Target, a Tepidimicrobiaceae protein with a quinate/shikimate 5-dehydrogenase/glutamyl-tRNA reductase domain: MKDRNILVLGAGGVANAISISVATEGAKKIFICNRTVSKAERLADKIGRFFPNVLVEFRSLALEGVPKDEIDMVINCTSIGMYPDTDKSPIDFTGFPKKLVVYDTIYKPQKTKFMKLAEKKGYHIIGGLSMLINQALYSQKIWSEKESFNVFKNFEKIRRILKKYVE

Starting design, a 68-residue minibinder: NYLSPSDPRYADIMNMLENFSFVRAQGARRAGGSDSEDDVDAFLEDIDDSDFKRLVDPSRAFAERRRQ

Modelled complex:
Amino acid sequence: MKDRNILVLGAGGVANAISISVATEGAKKIFICNRTVSKAERLADKIGRFFPNVLVEFRSLALEGVPKDEIDMVINCTSIGMYPDTDKSPIDFTGFPKKLVVYDTIYKPQKTKFMKLAEKKGYHIIGGLSMLINQALYSQKIWSEKESFNVFKNFEKIRRILKKYVE
Amino acid sequence: NYLSPSDPRYADIMNMLENFSFVRAQGARRAGGSDSEDDVDAFLEDIDDSDFKRLVDPSRAFAERRRQ
Repeated sequence: MKDRNILVLGAGGVANAISISVATEGAKKIFICNRTVSKAERLADKIGRFFPNVLVEFRSLALEGVPKDEIDMVINCTSIGMYPDTDKSPIDFTGFPKKLVVYDTIYKPQKTKFMKLAEKKGYHIIGGLSMLINQALYSQKIWSEKESFNVFKNFEKIRRILKKYVE
Repeated sequence: NYLSPSDPRYADIMNMLENFSFVRAQGARRAGGSDSEDDVDAFLEDIDDSDFKRLVDPSRAFAERRRQ
């Protein structure tokens, strides 16, 4: 994430966790966009306090004033598009550059409308299933404390199981 | 058109996903071990400064980077 401009959609718990993570990885600028703008403002203020070298701004979900051509990554941290309302997307990607990487934290469905719209534009996508696998493996690593946990061996087992239940 | 492991951004993005997973796991522990995503999300939304500082602990971040 070093020196990258990140667009975070949402201001709930997932957006908090994502914003902490991308700031820790050295993001240059974070735009936090939410339907309730005051929630985006509160999150932006919190991140800016703990990461004074990261430029953090807030906007509405309409993305007014966001310099889209400068965005390296868009992350959906909202529940927009989550089962059963799978026909929704938080944005339509108008005006974004071709280099964009798109991450949806939603894992049900495995491929959201947000992800489908991004693919239509030729963007590289990341789905919420990858996050679930990482979360499960990391929780097991913490619990095992001392032992070498074979992440590779368990990754495929977990992926196969989760794929059945997510789709 | 999923992001490929051969993409030069892949390792950097996977590191971000690991940090995100750590923050979520810590949130679940602080929410009393709750399996409810709503409880974890509520905790992370209202996290105070001392809990926030613990989530970005340099020793945790150093351990993640040393893995590389």

The binder's N-terminal loop runs along the target strand bearing His124, Ile125 and Ile126. Its first helix lies across target Ala17, Ser21, Val22 and Tyr103, and its third reaches target Ile20, Arg49 and Phe50. All structures and outcomes here are computed, not measured, and real binding may differ.

The first mutant changes Met16 to Ala and Leu17 to Met. Binder Met16 nestles among target Met1, Ser21, Val22 and Tyr103, and Leu17 also touches that tyrosine. Placed in the starting design, the pair shifts predicted binding unfavorably. No reliable pose emerges. Alanine probably leaves methionine's space unfilled, though either substitution could be responsible.

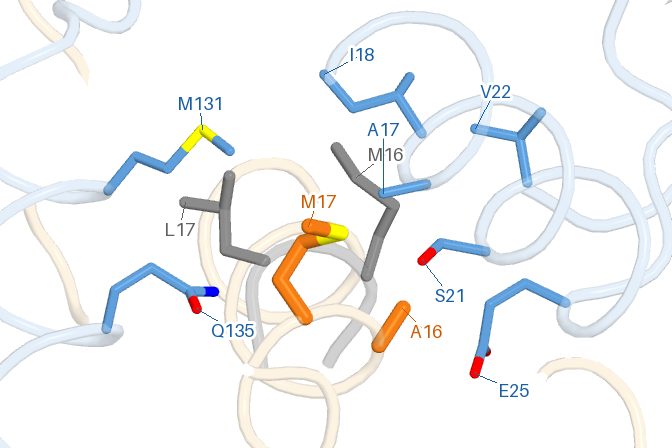
Met16 to Ala and Leu17 to Met near target Ser21, Val22 and Met131, with old side chains gray, new ones orange and target residues blue. In every panel, a dashed line is a polar contact in that particular model; the text follows the consensus of the predictions, so the two can differ.

The starting design, still the current lead, next takes Tyr2 to Phe and Asp49 to Glu. Tyr2 rests against target Lys111, Met115 and Ile125, while Asp49 forms a salt bridge with target Arg49. These substitutions render the binder less sticky in the prediction. Its placement becomes uncertain, so whether the missing hydroxyl or the longer acid matters is unresolved.

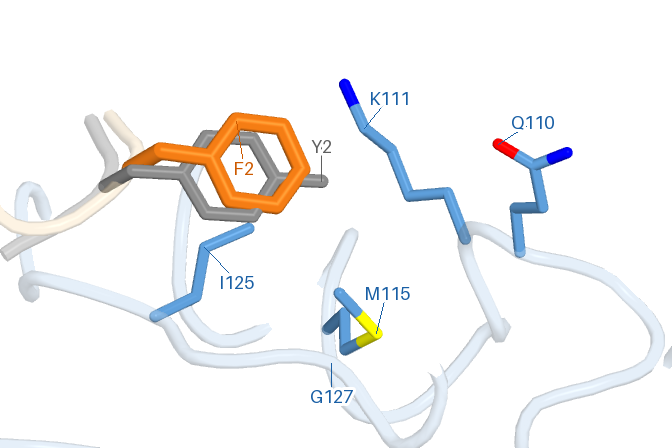
Tyr2 to Phe, with target Lys111, Met115 and Ile125.

Glu37 to Tyr and Lys53 to Tyr replace a residue that grazes target Tyr107 and one with no stable partner. The mutant is classed as neutral for predicted affinity. Tyr37 brushes target Gln135 and Tyr53 meets target Phe50, contacts that are perhaps too peripheral to help.

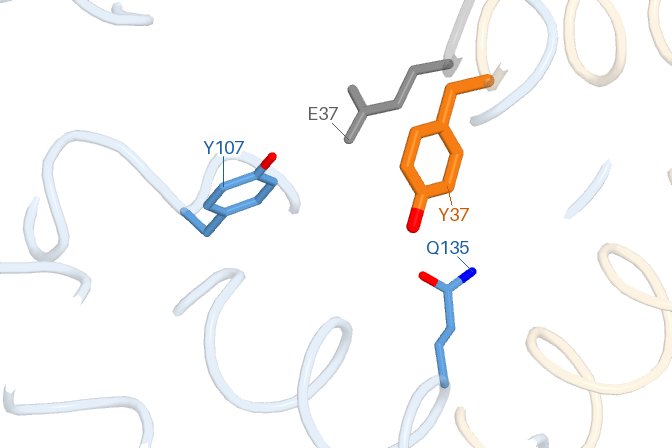
Glu37 to Tyr, with target Tyr107 and Gln135.

Asn1 to Ser comes with Asn19 to Asp. Asn1 hydrogen-bonds to target Glu119 and the backbone of Tyr123 and Ile125, and Asn19 to target Glu25. Checked in silico, this looks like a downgrade. The model cannot dock it convincingly. Aspartate may repel target Glu25, although serine's shorter reach could also contribute.

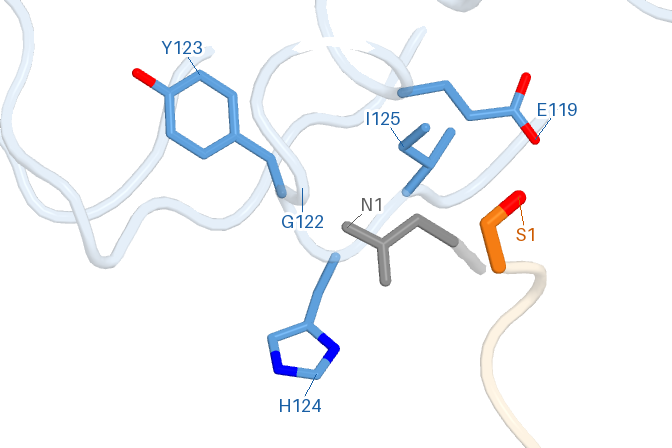
Asn1 to Ser, with target Glu119, Tyr123 and Ile125.

Phe52 to Leu and Val56 to Ile alter the third helix. Phe52 sits against target Ile20, Phe50 and Phe51, and Val56 lies at the edge of that patch. The variant probably binds worse, according to the model. With no dependable pose, one can only suspect that leucine covers this greasy surface less well or that isoleucine crowds it.

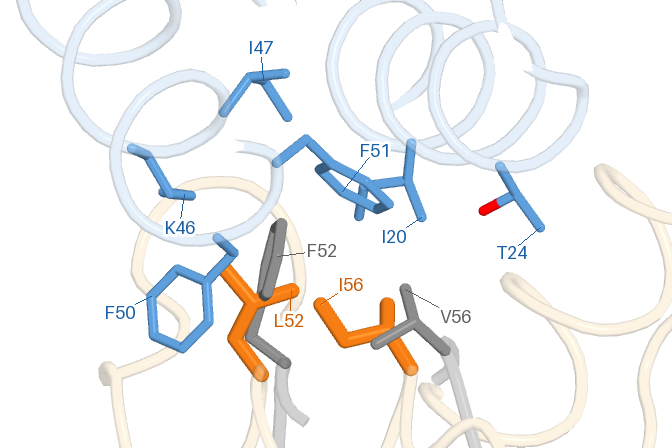
Phe52 to Leu and Val56 to Ile, with target Ile20, Phe50 and Phe51.

Phe62 to Tyr adds a hydroxyl to a ring with no consistent target contact. The model says it greatly strengthens the interface, and this mutant becomes the current lead. Tyr62 has no stable partner either, but binder Lys53 now meets target Phe50, and Leu55 and Val56 reach target Ile20. The third helix may be seated better, though the contacts do not reveal why.

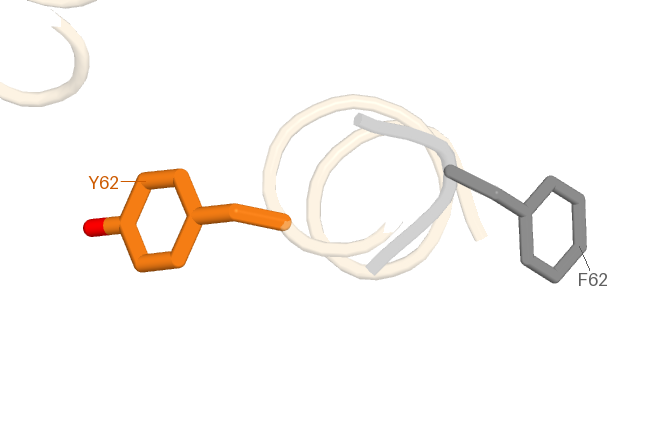
Phe62 to Tyr, with the old binder overlaid on the new pose and no target residue near enough to draw.

Tyr2 to Lys and Arg9 to Glu both change charge. Tyr2 lies on target Lys111, Met115 and Ile125, and Arg9 touches target Val101 and hydrogen-bonds to the backbone of Lys99. In the current lead, they shift predicted binding very unfavorably. No credible pose remains. Lysine may be repelled by target Lys111, and glutamate cannot donate arginine's hydrogen bond.

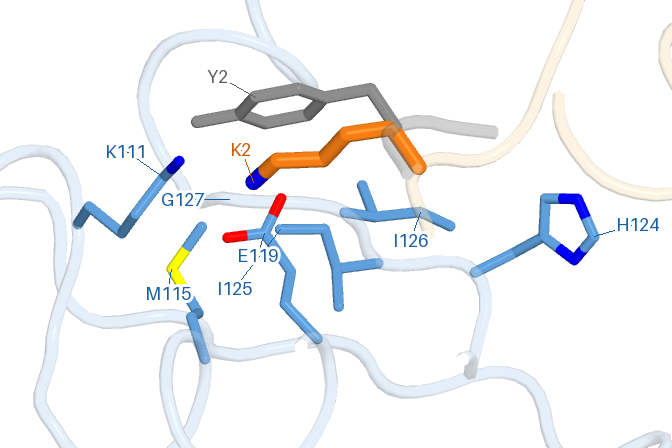
Tyr2 to Lys, overlaid on the earlier pose, with target Lys111, Met115 and Ile125.

Arg66 to Asp reverses the charge of a residue salt-bridged to target Glu25. It renders the binder far less sticky in the model. Asp66 finds no partner, and binder Val56 loses target Ile20 and Phe50. The bridge likely helps hold the third helix down, which an acid facing another acid cannot do.

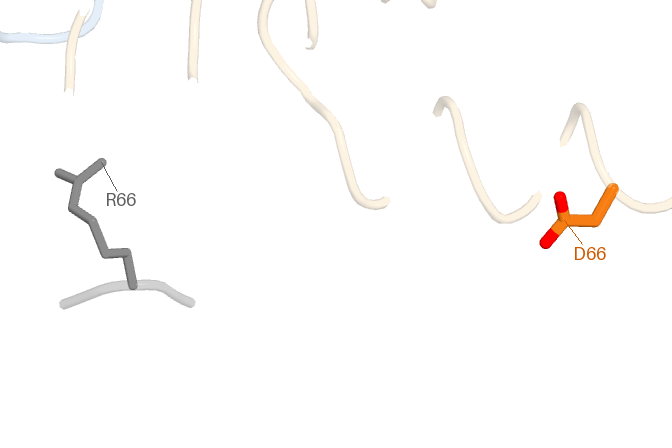
Arg66 to Asp, with the old binder overlaid on the new pose and no target residue within drawing range.

Leu17 to Ile is paired with Asp41 to Asn. Leu17 touches target Tyr103, while Asp41 only skims target Gly13 and Val14. The pair is classed as enhancing predicted affinity, and both enter the current lead. Ile17 reaches target Met131 and Gln135 as well as Tyr103, Asn41 stays marginal, and binder Glu18 gains a hydrogen bond to target Trp143. Isoleucine's branching may fit better, but its effect is not isolated.

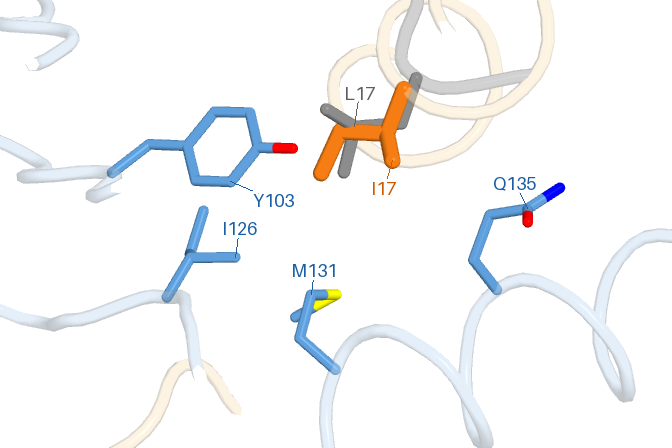
Leu17 to Ile, with target Tyr103, Met131 and Gln135.

Leu3 to Gln alters a residue that lies on target His124 and Ile126 and pairs its backbone with Ile125. On computational review, it looks like a step down. Gln3 makes no lasting contact, and binder Asn1 and Tyr2 lose contacts too. The hydrophobic side chain apparently holds the whole loop against the target strand.

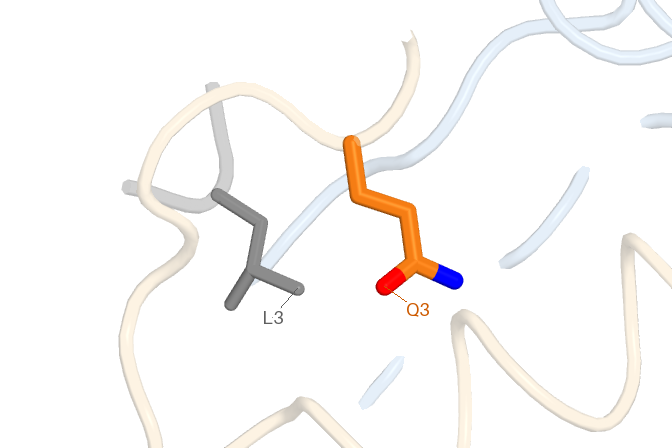
Leu3 to Gln, with the old binder overlaid on the new pose and no target residue close enough to show.

Ser59 to Ala removes a hydroxyl that hydrogen-bonds to target Thr24. The variant is expected to bind about equally well. Ala59 only brushes target Ile20 and Thr24, suggesting that the bond is worth little, as is common where water can take its place.

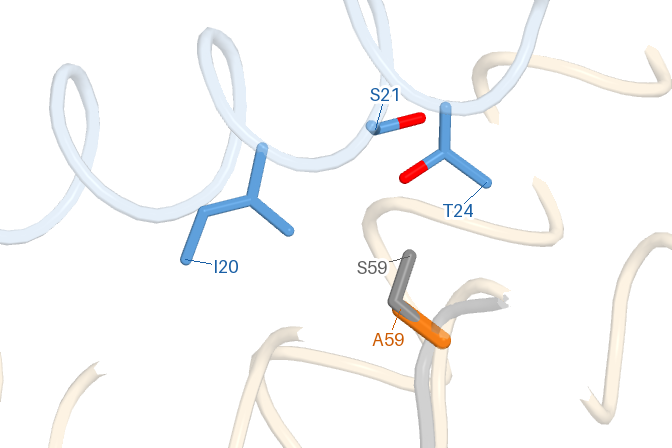
Ser59 to Ala, with target Ile20, Ser21 and Thr24.

Ile13 to Val trims a side chain in contact with target Met73, Val101 and Ile126. The model says the interface holds about as well. Val13 loses Val101 but keeps the other two, which seems to be enough.

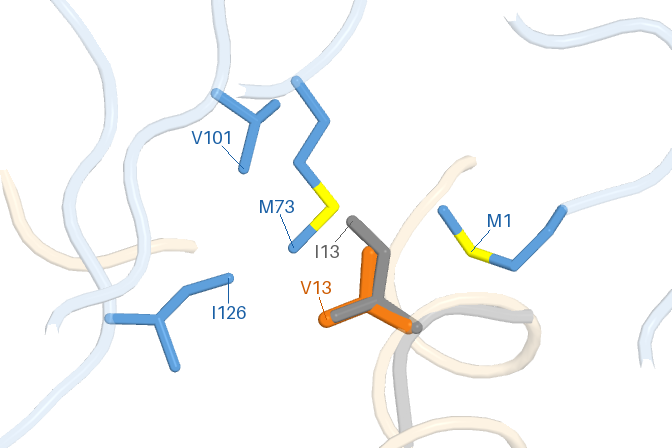
Ile13 to Val, with target Met73, Val101 and Ile126.

Arg9 to Gln and Arg60 to His replace two backbone-binding arginines. Arg9 bonds to target Lys99 and touches Val101, while Arg60 bonds to target Phe50 and touches Phe51. Introduced into the current lead, they shift predicted binding sharply for the worse. Gln9 bonds to target Arg4 instead, and His60 loses its hold. Both are probably too short to reach the original carbonyls, though their costs cannot be separated.

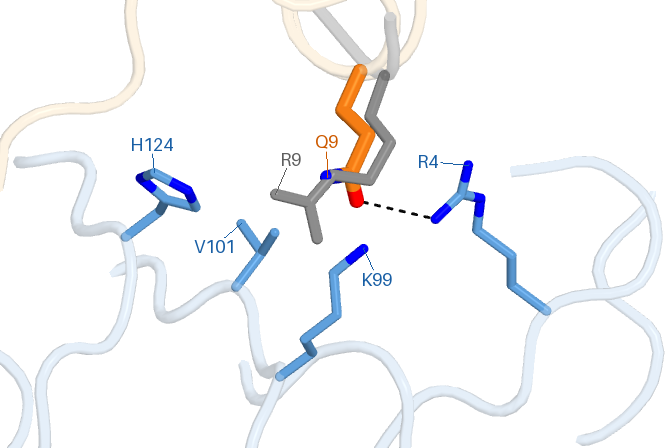
Arg9 to Gln, with target Arg4, Lys99 and Val101.

Glu18 to Asp comes with Glu45 to Ala. Glu18 hydrogen-bonds to target Ser139 and Trp143, and Glu45 touches target Gly12 and bridges to Lys39. Together they render the binder stickier in the prediction and are carried into the current lead. Asp18 keeps both hydrogen bonds, while Ala45 keeps Gly12 and gives up the bridge. A shorter acid may make the same bonds with less flexibility to lose, but either substitution could supply the gain.

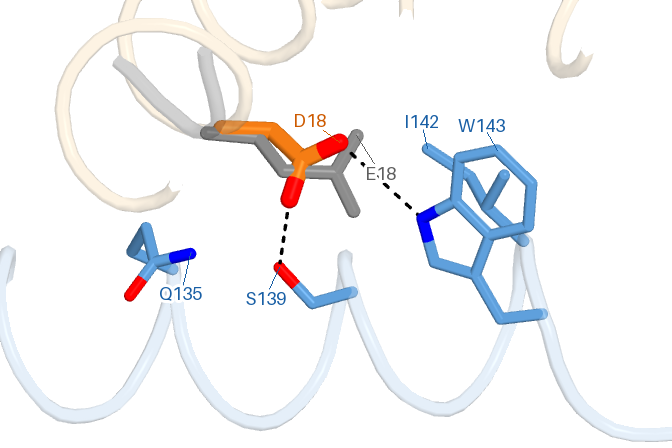
Glu18 to Asp, with target Ser139 and Trp143.

Asp12 to Glu is combined with Lys53 to Ala. Asp12 bridges to target Arg4 and bonds to the backbone of Met1, and Lys53 leans on target Phe50. The mutant falls in the neutral class for predicted affinity. Glu12 keeps both interactions and adds a bond to the backbone of target Lys2, while Ala53 still touches Phe50. Side-chain length seems unimportant at either position.

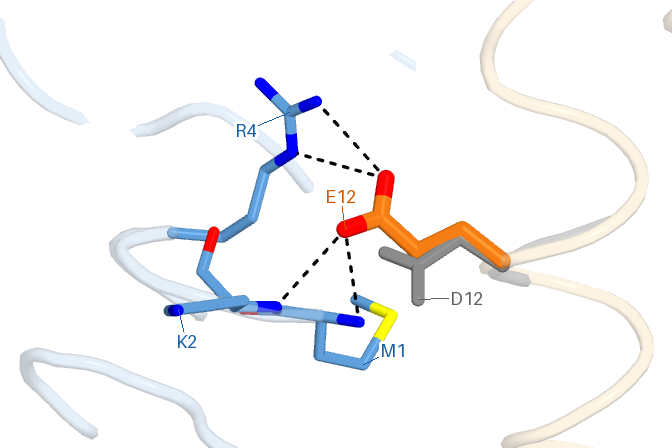
Asp12 to Glu, with target Met1, Lys2 and Arg4.

Asp18 to Leu and Arg66 to Leu exchange charges for hydrocarbon. Asp18 bonds to target Ser139 and Trp143, while Arg66 bridges to target Glu25 and lies along Ile142 and Trp143. In silico, the pair looks like a downgrade. Both leucines meet target Phe152, and Leu18 also touches Asn134, but this apparently fails to repay the lost polar bonds.

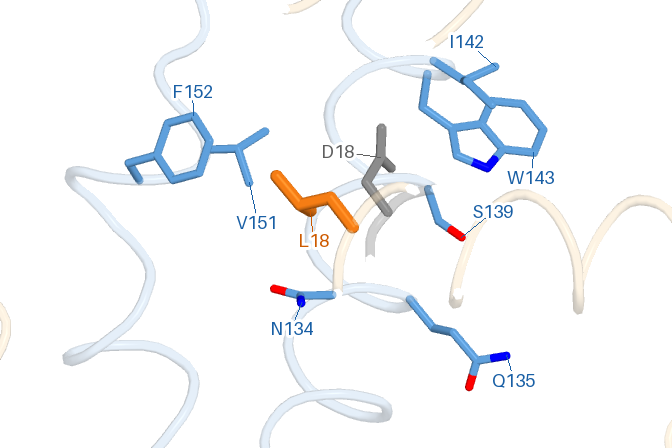
Asp18 to Leu, with target Asn134, Ser139, Trp143 and Phe152.

Glu37 to Asp shortens an acid that now hydrogen-bonds to target Tyr107. By the prediction, the variant probably binds about the same. Asp37 keeps that bond and adds a salt bridge to target Lys164, which may be too exposed to count for much.

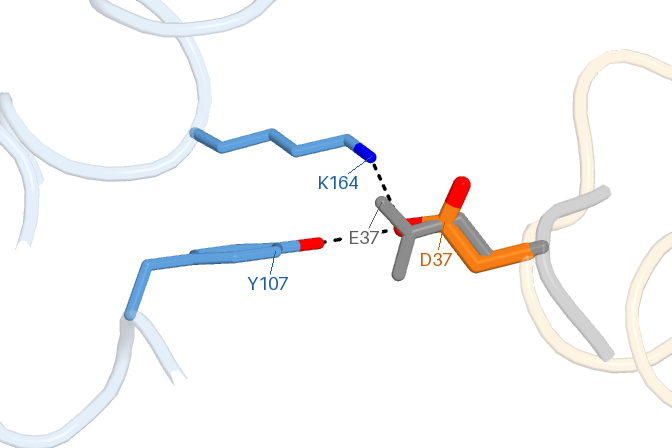
Glu37 to Asp, with target Tyr107 and Lys164.

Ser21 to Asp is tested with Arg66 to Leu. Binder Ser21 grazes target Gln135, and Arg66 engages target Glu25, Ile142 and Trp143. The model says the pair weakens the interface. Asp21 gains a hydrogen bond to Gln135, but Leu66 has no regular partner. Losing arginine is the likelier cause, since every mutant lacking it fares worse.

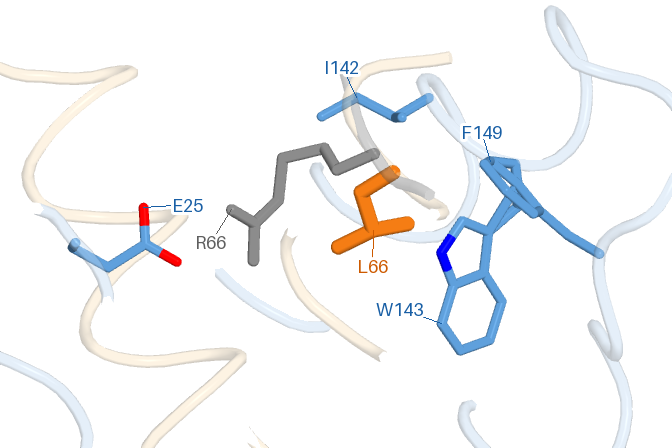
Arg66 to Leu, with target Glu25, Ile142 and Trp143.

Asp12 to Glu and Glu37 to Asp together resize the acids that engage target Met1 and Arg4, and target Tyr107, respectively. Placed in the current lead, they leave predicted binding about where it was. Glu12 keeps both partners, while Asp37 now only brushes Tyr107, suggesting that this contact is dispensable.

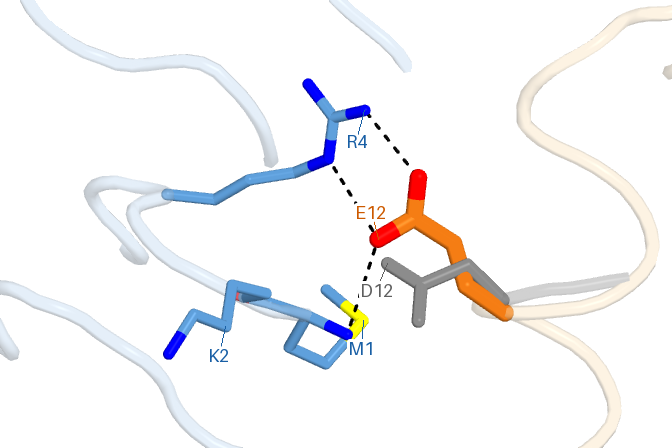
Asp12 to Glu, with target Met1, Lys2 and Arg4.

The best design overall carries Leu17 to Ile, Glu18 to Asp, Asp41 to Asn, Glu45 to Ala and Phe62 to Tyr. It is predicted to bind far better than the starting design, with a confidently modelled interface. Here Tyr62 does hydrogen-bond to target Trp143, a possible role for its hydroxyl.

Final design: NYLSPSDPRYADIMNMIDNFSFVRAQGARRAGGSDSEDDVNAFLADIDDSDFKRLVDPSRAYAERRRQ

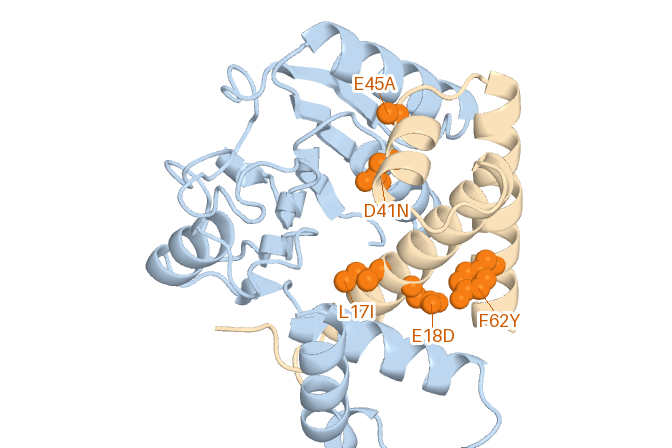
The final complex, with the target pale blue, the binder pale orange and side chains that differ from the start as orange spheres.

Against this target, the predictions most clearly favor three binder residues, each tested alone: hydrophobic Leu3 on target His124 and Ile126, Tyr62 near target Trp143, and Arg66 opposite target Glu25. Paired substitutions support, less directly, Tyr2 on target Met115, bulky Met16 and branched Ile17 around target Tyr103, and aromatic Phe52 on target Ile20 and Phe50. They also favor a short acid at 18 for target Ser139 and Trp143, and arginines at 9 and 60 to reach the target's backbone.

Binder positions 12, 13, 37, 53 and 59 tolerate the replacements tried, and extra contacts there bring no predicted gain. The predictions argue against acids facing target Glu25, a polar residue at 3, smaller side chains at 16 or 52, and leucine in place of the polar anchors at 18 and 66.